# Mutating a nanobody against a bacterial EthD domain protein

The target was a bacterial EthD domain-containing protein, possibly a single domain of it. Its site was a helical surface of mixed hydrophobic and charged side chains, and the binder was a 122-residue nanobody.

Target sequence: MFTLITTVRKNPDVSREDFREFMELVYGPIYAELPQIQEYIHYYVSDQTLGLENQQIDAIVRISFQSREEMHDALQSGSYKQAQEMRRRYMGSTPTGIHSVVVEKTVKFV

Starting nanobody: QWQLVESGGGLVQAGGSLRLSCTASGFAGRPDYMGWYRQTAGNEREWVAFIFLSGGAGYADSVKGRFTISRDNAKNTVYLQMNSLKPEDTAVYYCATSRKRYSLYPKNRFYWGQGTPVTVSS

Here is the predicted structure of the unmutated complex.
């Protein structure tokens, strides 16, 4: 299992509602239909604070492949390349918009 | 289940125009997403344009500035106005639709039309 966690910040000129509509109805389905995907989850981040600064993250994405090689193959697909083209209007690029990390270890307590 | 019917395809010379339409029926409410895709033989479907119920729209770079998507929400109909057509726009054009769900989106969640062929001759 090869898992990424990605934080996503929308572009400032895109409303929260338009960003979420894009993510759920356009962007997510493209990824979900890739045959290499084992798990694909969006977390849409609340405006609520928990005693911290206002968050600037609009979504967190968990995506899992069977292996790193299967991820690499998925990223070569025409569908993935179109998704990258489409997203430029809705979310920023690294480092200000999209940050991905590879999960090394997962520990579940419940 | 939803039924989608495309129309307006045909043969046109390069530089010409066509207007495609797609009407969605057989469901309660309006689709949240309506989009156009195209496909040539032996290739995967390529996204062309989409439009949300709210009117927000997006276009593939290859058609931006030449194609315009619009919708009539009262008729559950989406239109694709295709101007300045090029031979590389030759394809079967498919309408797709989807709606929001609460928390779980299964694979193959788009409903698809049967397609309308477009041929652009040089």
């Amino acid at each position: 299992m090869f898992t990424l966690i990605t934080t996503v910040r929308k572009n400032p000129d895109v409303s929260r509602e338009d960003f979420r509509e894009f993510m759920e109805l356009v962007y997510g389905p493209i990824y979900a239909e890739l045959p290499q995907i084992q798990e694909y989850i969006h977390y849409y981040v609340s405006d609520q604070t928990l005693g911290l600064e206002n968050q600037q993250i609009d979504a967190i994405v968990r995506i899992s492949f069977q292996s790193r090689e299967e991820m690499h193959d998925a990223l070569q697909s025409g569908s993935y390349k179109q998704a990258q083209e489409m997203r430029r209007r809705y979310m920023g690029s690294t480092p200000t918009g999209i940050h991905s990390v590879v999960v090394e270890k997962t520990v579940k307590f419940v | 289940q939803w039924q989608l019917v495309e129309s307006g395809g045909g043969l046109v010379q390069a530089g010409g125009s066509l207007r495609l339409s797609c009407t969605a029926s057989g469901f309660a409410g309006r689709p949240d997403y309506m989009g156009w895709y195209r496909q040539t033989a032996g290739n995967e479907r390529e996204w062309v344009a989409f439009i949300f119920l709210s009117g927000g729209a997006g276009y593939a770079d290859s058609v931006k500035g030449r194609f315009t998507i619009s919708r009539d929400n009262a008729k559950n109909t989406v239109y694709l106005q295709m101007n300045s057509l090029k031979p590389e726009d030759t394809a079967v054009y498919y309408c797709a639709t989807s709606r929001k769900r609460y928390s779980l989106y299964p694979k193959n969640r788009f409903y698809w039309g049967q397609g309308t062929p477009v041929t652009v001759s040089s």

All structures, and every verdict on binding, were computed rather than measured. Numbering runs sequentially along each chain and follows no antibody scheme. Every mutation was in the binder, and each mutant was built on and compared with the working design, the best so far.

At the start, the binder's CDR1 and CDR2 covered target Phe22, Leu25 and Val26, and CDR3 reached target Pro29 and Ala32. Framework Trp47 and Asp61 met target Gln82, Glu85, Met86 and Arg88.

## p.Tyr105Arg

Arginine replaced CDR3 Tyr105, which had hydrogen-bonded to target Glu24. Predicted engagement was comparable, and the working design stayed. The arginine found no lasting partner, suggesting that the bond was dispensable or offset by new contacts elsewhere.

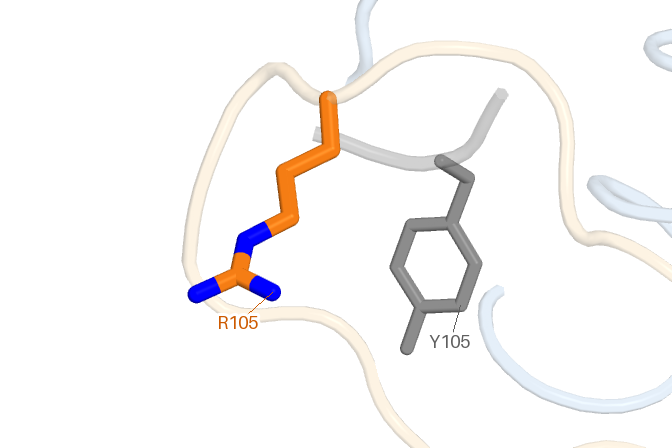
Overlay of p.Tyr105Arg, with the old side chain gray and the new one orange; target residues, blue in close-ups, are too distant to appear. Dashes in these pictures mark polar contacts in a single prediction; only those that persist from model to model count as bonds in the text.

## p.Ala57Pro/p.Lys107Leu/p.Asn108Val

CDR2 Ala57 had grazed target Arg89 and Tyr90, while in CDR3 Lys107 lay against target Ala32 and Asn108 brushed target Glu33. The mutant was expected to attach about as firmly and was not kept. Pro57 and Leu107 made no stable contact, and Val108 met target Glu24, apparently an even trade at the periphery.

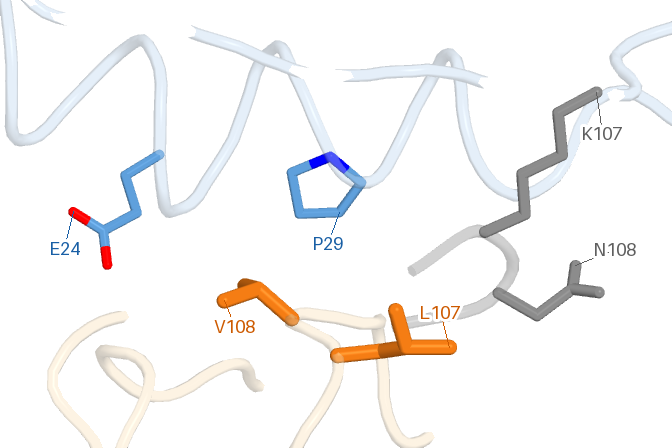
Overlay of p.Lys107Leu/p.Asn108Val with target Glu24 and Pro29.

## p.Phe50Ile/p.Phe52Ala/p.Lys100Tyr

In CDR2, Phe50 had touched target Phe22, Val26, Met86 and Tyr90, and Phe52 target Glu21, Phe22, Leu25 and Val26. CDR3 Lys100 also met target Leu25. This mutant was predicted to bind far more loosely and was dropped. It could not be placed reliably. Removing two central rings may have hollowed out the interface, though Tyr100 could have contributed.

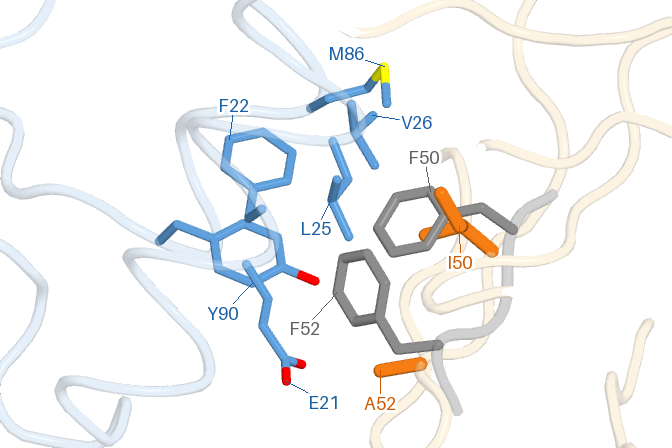
p.Phe50Ile/p.Phe52Ala among target Glu21, Phe22, Leu25, Val26, Met86 and Tyr90.

## p.Tyr105Asp/p.Asn108Val

Aspartate replaced Tyr105, the partner of target Glu24, and valine replaced Asn108 near target Glu33. The modelled complex showed essentially unchanged binding, so neither was retained. Asp105 had no steady partner, and Val108 only skimmed the target. Tolerance of either charge suggested that position 105 mattered little.

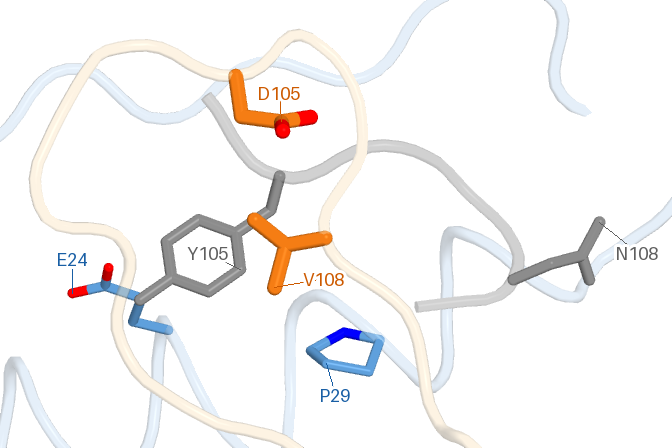
Overlay of p.Tyr105Asp/p.Asn108Val with target Glu24 and Pro29.

## p.Gly56Asn/p.Gly58Asn

Two CDR2 glycines without persistent target contacts became asparagines. The mutant gained predicted affinity and became the working design. Asn58 lay against target Tyr90 and hydrogen-bonded to it, while Asn56 grazed target Asp18 and Tyr90. The framework gained contacts with target Gln82 and Glu85, although binder Ser54 and Tyr105 lost their hydrogen bonds. The pair probably helped by covering surface that glycine could not reach.

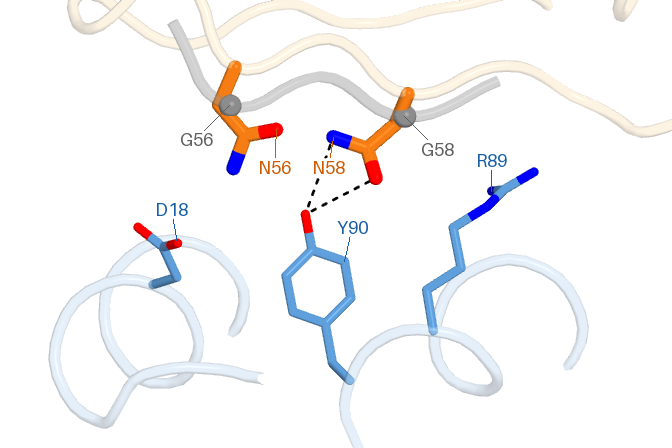
p.Gly56Asn/p.Gly58Asn beside target Asp18, Arg89 and Tyr90.

## p.Phe50Met

Methionine replaced Phe50, then in contact with target Phe22, Val26 and Met86. Computed engagement improved, and the mutation was carried forward. Met50 kept the same partners, while binder Phe52 reached target Tyr90 and binder Ser54 bonded to target Asp18. Hydrogen bonds from binder Asn58 to target Tyr90 and from binder Phe110 to target Glu33 were lost. A flexible hydrophobic chain may have let CDR2 settle better overall.

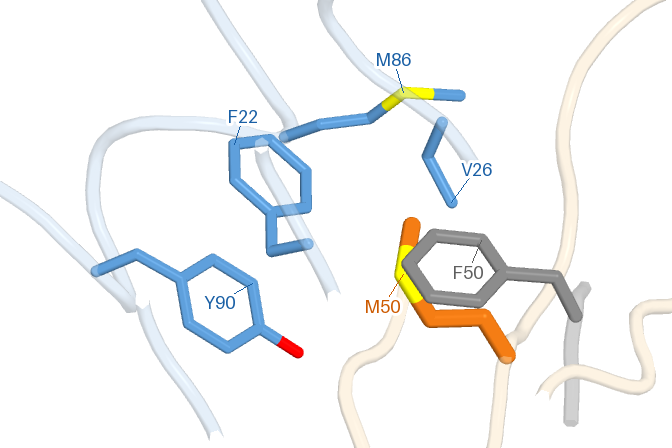
p.Phe50Met among target Phe22, Val26, Met86 and Tyr90.

## p.Asn58Trp/p.Lys100His

Asn58 had bonded to the backbone of target Met86 and rested against target Arg89 and Tyr90. Lys100 lay across target Glu21 and Leu25. The mutant was expected to attach far less firmly and was discarded. No dependable pose emerged. Tryptophan may have been too bulky for the asparagine's niche, but its effect could not be separated from the histidine's.

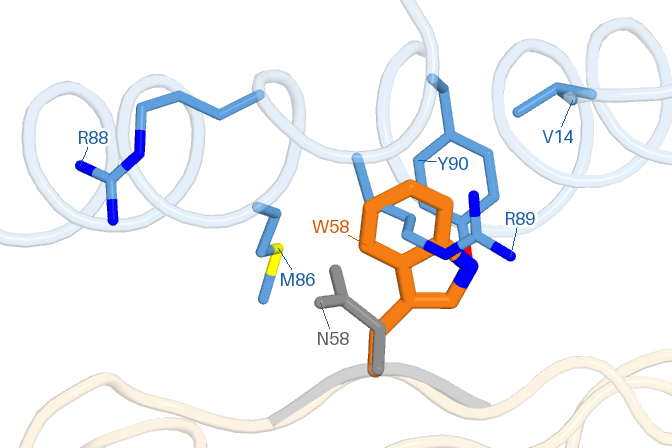
p.Asn58Trp laid onto the earlier pose, with target Val14, Met86, Arg88, Arg89 and Tyr90.

## p.Tyr33Phe/p.Phe52Val

CDR1 Tyr33 and CDR2 Phe52 had shared target Leu25 and Val26, with Phe52 also reaching target Glu21, Phe22 and Tyr90. Binding was predicted to be much looser, and the pair was rejected. The binder's placement was uncertain, so the missing hydroxyl, the short branched valine or both might have been responsible.

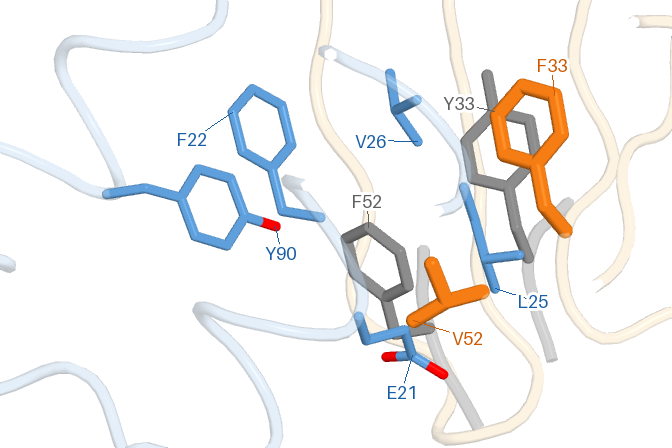
p.Tyr33Phe/p.Phe52Val with target Glu21, Phe22, Leu25, Val26 and Tyr90.

## p.Phe52Arg

Here Phe52 alone changed, over that same largely hydrophobic patch. Computed binding was severely impaired, and phenylalanine stayed. No convincing arrangement was found. Despite the acidic target residues nearby, burying a long, charged side chain was probably too costly.

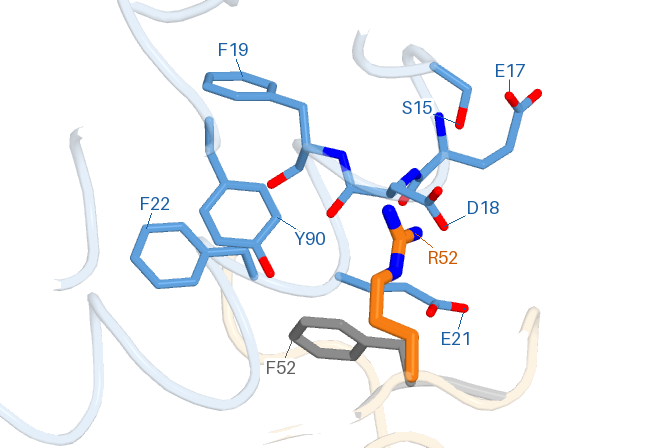
p.Phe52Arg laid onto the earlier pose, with target residues including Asp18, Glu21, Phe22 and Tyr90.

## p.Met50Trp/p.Phe52Ile

Met50 had bridged target Phe22, Val26 and Met86, alongside Phe52 on the central patch. The mutant suffered a large loss of predicted affinity and was set aside. Trp50 missed target Met86, Ile52 retained only target Glu21 and Leu25, and some framework contacts with target Gln82 and Glu85 disappeared. Both replacements were hydrophobic, so shape was the likelier problem.

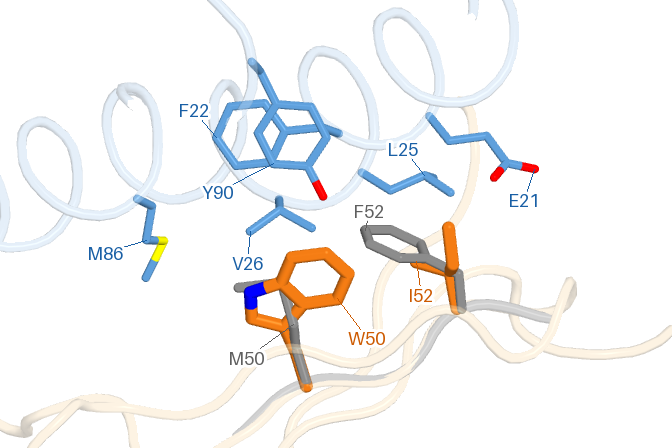
Overlay of p.Met50Trp/p.Phe52Ile with target Glu21, Phe22, Leu25, Val26, Met86 and Tyr90.

## p.Phe52Leu/p.Asn58Asp/p.Arg109Ile

These mutations altered the central Phe52, Asn58 with its bond to target Met86, and CDR3 Arg109, which had grazed target Glu33. Predicted engagement fell, and none was kept. Leu52 met target Asp18, Glu21 and Tyr90, and Ile109 met target Pro29 and Glu33. Asp58 formed a salt bridge with target Arg89 but lacked the amide needed to donate to a backbone carbonyl, a possible source of the loss.

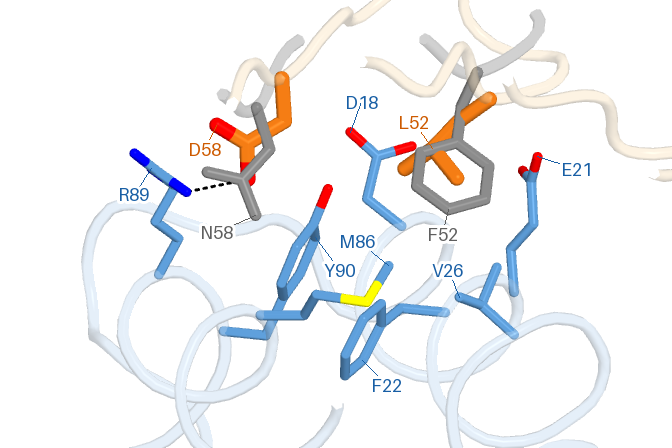
p.Phe52Leu/p.Asn58Asp with target residues including Asp18, Glu21, Met86, Arg89 and Tyr90.

## p.Ser54Pro

Proline replaced CDR2 Ser54, which had hydrogen-bonded to target Asp18. The binder was expected to hold far less firmly, so serine remained. Pro54 only brushed target Glu21, and binder Phe52 left target Tyr90. Losing the hydroxyl and constraining the loop probably outweighed new hydrogen bonds from binder Asn56 and Asn58.

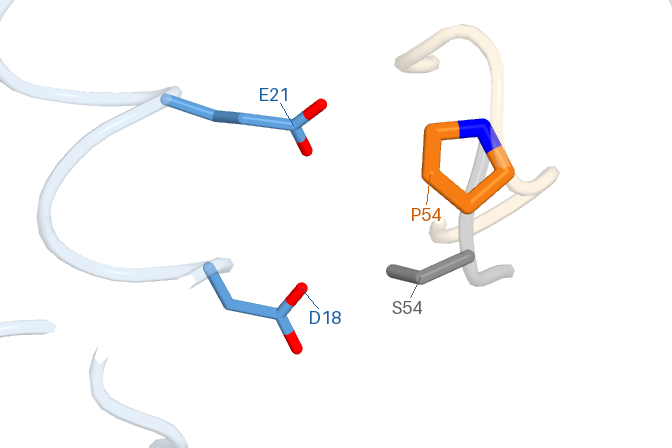
p.Ser54Pro beside target Asp18 and Glu21.

## p.Phe52Leu/p.Leu53Arg/p.Arg109Tyr

Phe52 had covered the central patch, its neighbour Leu53 had no regular partner, and Arg109 scarcely reached target Glu33. The mutant was predicted to bind more tightly and became the working design. Leu52 again met target Asp18, Glu21 and Tyr90, and the Arg53 backbone bonded to target Glu21. Tyr109 spread over target Pro29, Ala32 and Glu33, bonding to the last through its backbone. Framework Tyr37 took over target Met86 from binder Met50.

Since Leu52 had also appeared in a losing mutant, its context evidently mattered. The tyrosine's broad face, a positive charge near the target's acidic edge and the retained Asn58 could all have helped.

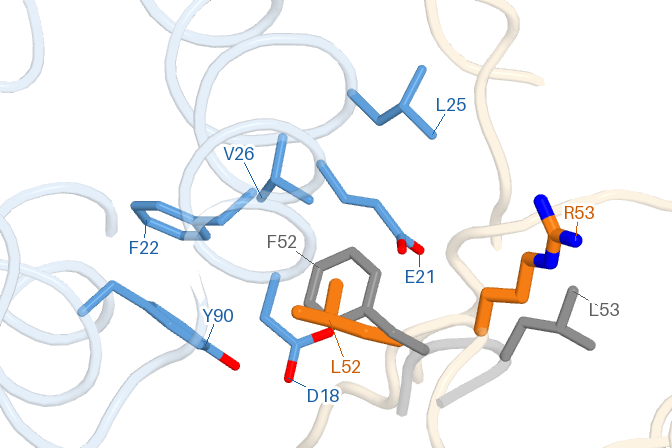
p.Phe52Leu/p.Leu53Arg with target Asp18, Glu21, Phe22, Leu25, Val26 and Tyr90.

## p.Arg53Lys/p.Asn58Val/p.Phe110Trp

Arg53 had bonded to target Glu21 and Asn58 to target Met86, while CDR3 Phe110 covered target Val26, Pro29, Ile30 and Glu33. The modelled complex showed impaired binding, and the mutant was dropped. Lys53 preserved its backbone bond, but Val58 lost the bond to target Met86. Trp110 gave up target Ile30 while hydrogen-bonding to target Glu33. Either loss might have been the cause.

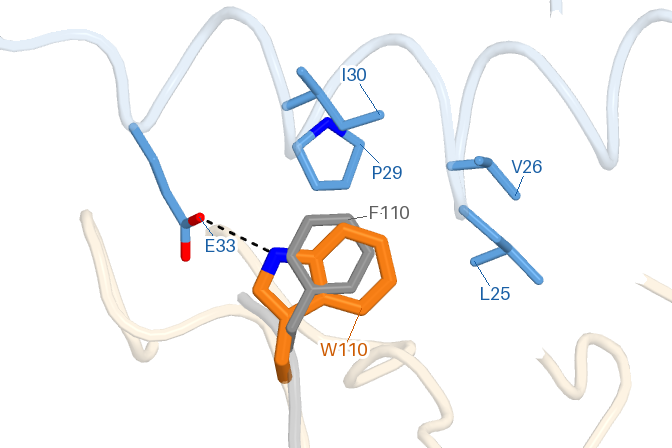
p.Phe110Trp with target Leu25, Val26, Pro29, Ile30 and Glu33.

## p.Tyr33Ile/p.Leu52Lys

Tyr33 had rested on target Leu25 and Val26, and Leu52 on target Asp18, Glu21 and Tyr90. Predicted affinity fell sharply, leaving the working design in place. There was no trustworthy pose. A positive charge at 52 was again a suspect, as was the loss of the tyrosine ring.

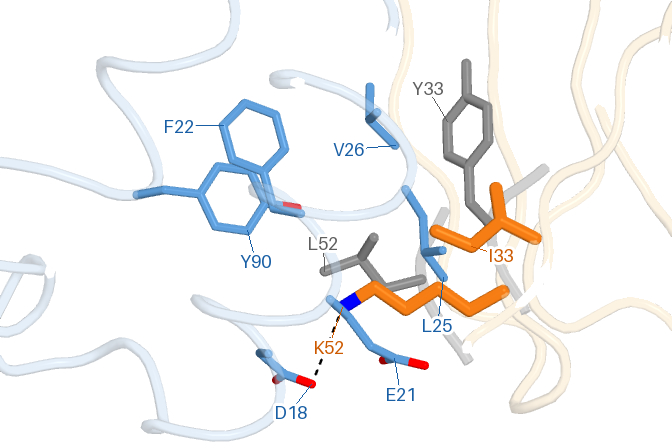
p.Tyr33Ile/p.Leu52Lys with target Asp18, Glu21, Phe22, Leu25, Val26 and Tyr90.

## p.Arg53Lys/p.Ser54Asp/p.Ala57Ile

In CDR2, Arg53 had bonded to target Glu21 and Ser54 to target Asp18, while Ala57 skimmed target Arg89 and Tyr90. Computed engagement was reduced, and the mutations were not adopted. Lys53 kept the backbone bond and Ile57 stayed peripheral. Asp54 traded a hydrogen bond for proximity to target Glu17 and Asp18, making repulsion a plausible explanation.

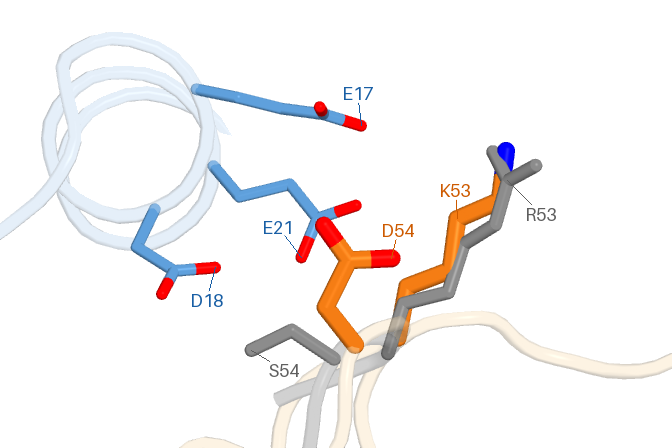
p.Arg53Lys/p.Ser54Asp beside target Glu17, Asp18 and Glu21.

## p.Tyr33Arg/p.Asn108Val/p.Tyr109Arg

Tyr33 had covered target Leu25 and Val26, Asn108 had grazed target Glu33, and Tyr109 had spanned target Pro29, Ala32 and Glu33. The mutant was expected to attach much less firmly and was rejected. Its position could not be resolved with confidence. Val108 had been tolerated earlier, so the exchange of rings for charges was the likelier cause.

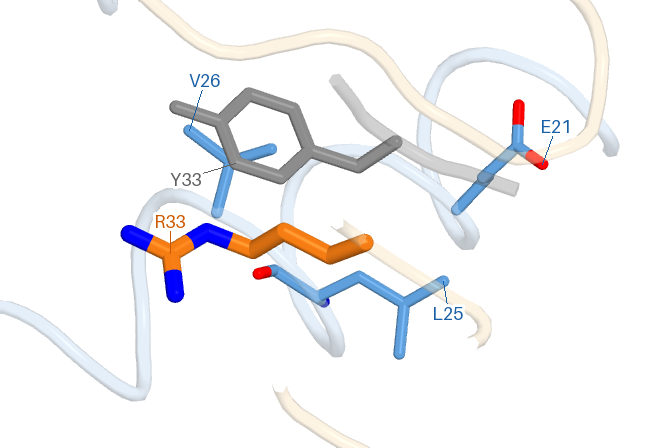
p.Tyr33Arg with target Glu21, Leu25 and Val26.

## p.Arg99Lys

Lysine replaced CDR3 Arg99, which had only brushed target Leu25. Predicted binding was on a par with the working design, which stayed. Lys99 made no sustained contact, consistent with a conservative swap at a marginal position.

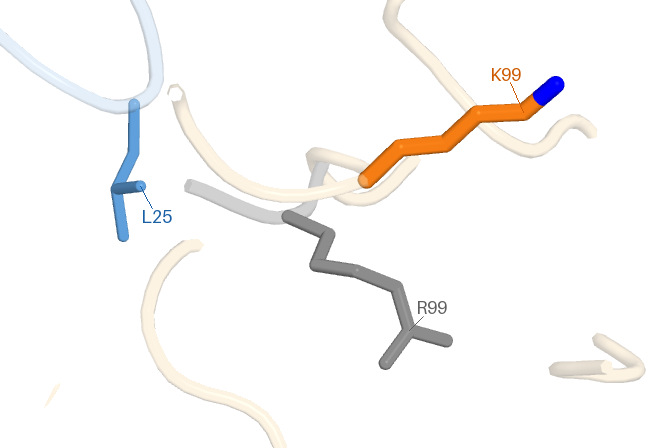
p.Arg99Lys near target Leu25.

## p.Asp32Met

Methionine replaced CDR1 Asp32, which had leaned on target Leu25. The modelled complex showed about the same binding, and aspartate was retained. Met32 touched target Glu21 as well as Leu25, but the extra contact apparently added little.

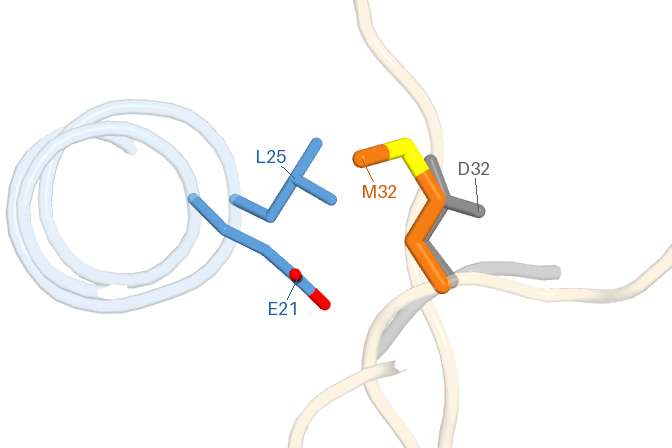
p.Asp32Met beside target Glu21 and Leu25.

## The resulting design

The best design carried p.Phe50Met/p.Phe52Leu/p.Leu53Arg/p.Gly56Asn/p.Gly58Asn/p.Arg109Tyr. Its predicted binding was far better than that of the starting nanobody, and its interface was modelled with confidence.

Final sequence: QWQLVESGGGLVQAGGSLRLSCTASGFAGRPDYMGWYRQTAGNEREWVAMILRSGNANYADSVKGRFTISRDNAKNTVYLQMNSLKPEDTAVYYCATSRKRYSLYPKNYFYWGQGTPVTVSS

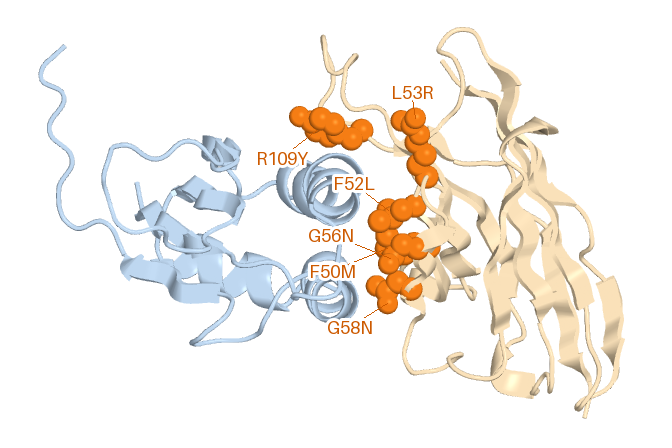
The final complex, with the target pale blue, the binder pale orange and side chains that differ from the start as orange spheres.

## What this target wants from a binder

The predictions favored well-fitted, uncharged cover for the patch around target Phe22, Leu25, Val26 and Tyr90. In the binder, that meant tyrosine at 33, methionine over phenylalanine at 50, and phenylalanine or, in suitable company, leucine at 52. Aromatic residues at binder 109 and 110 extended the cover around target Pro29, while framework Tyr37, Arg45, Trp47 and Asp61 held the helix bearing target Gln82 and Met86.

Around this core, they favored small, neutral hydrogen-bonding side chains: binder Ser54 for target Asp18, Asn56 for target Tyr90, and Asn58 for the backbone of target Met86. Binder positions 32, 99, 105, 107 and 108 tolerated the changes tried.

The clearest things to avoid were arginine at binder 52 and proline at 54, each tested alone. Combined mutants also argued, less directly, against small or β-branched residues or lysine at 52, tryptophan at 50, an acid at 54, and replacing binder Tyr33 or Asn58.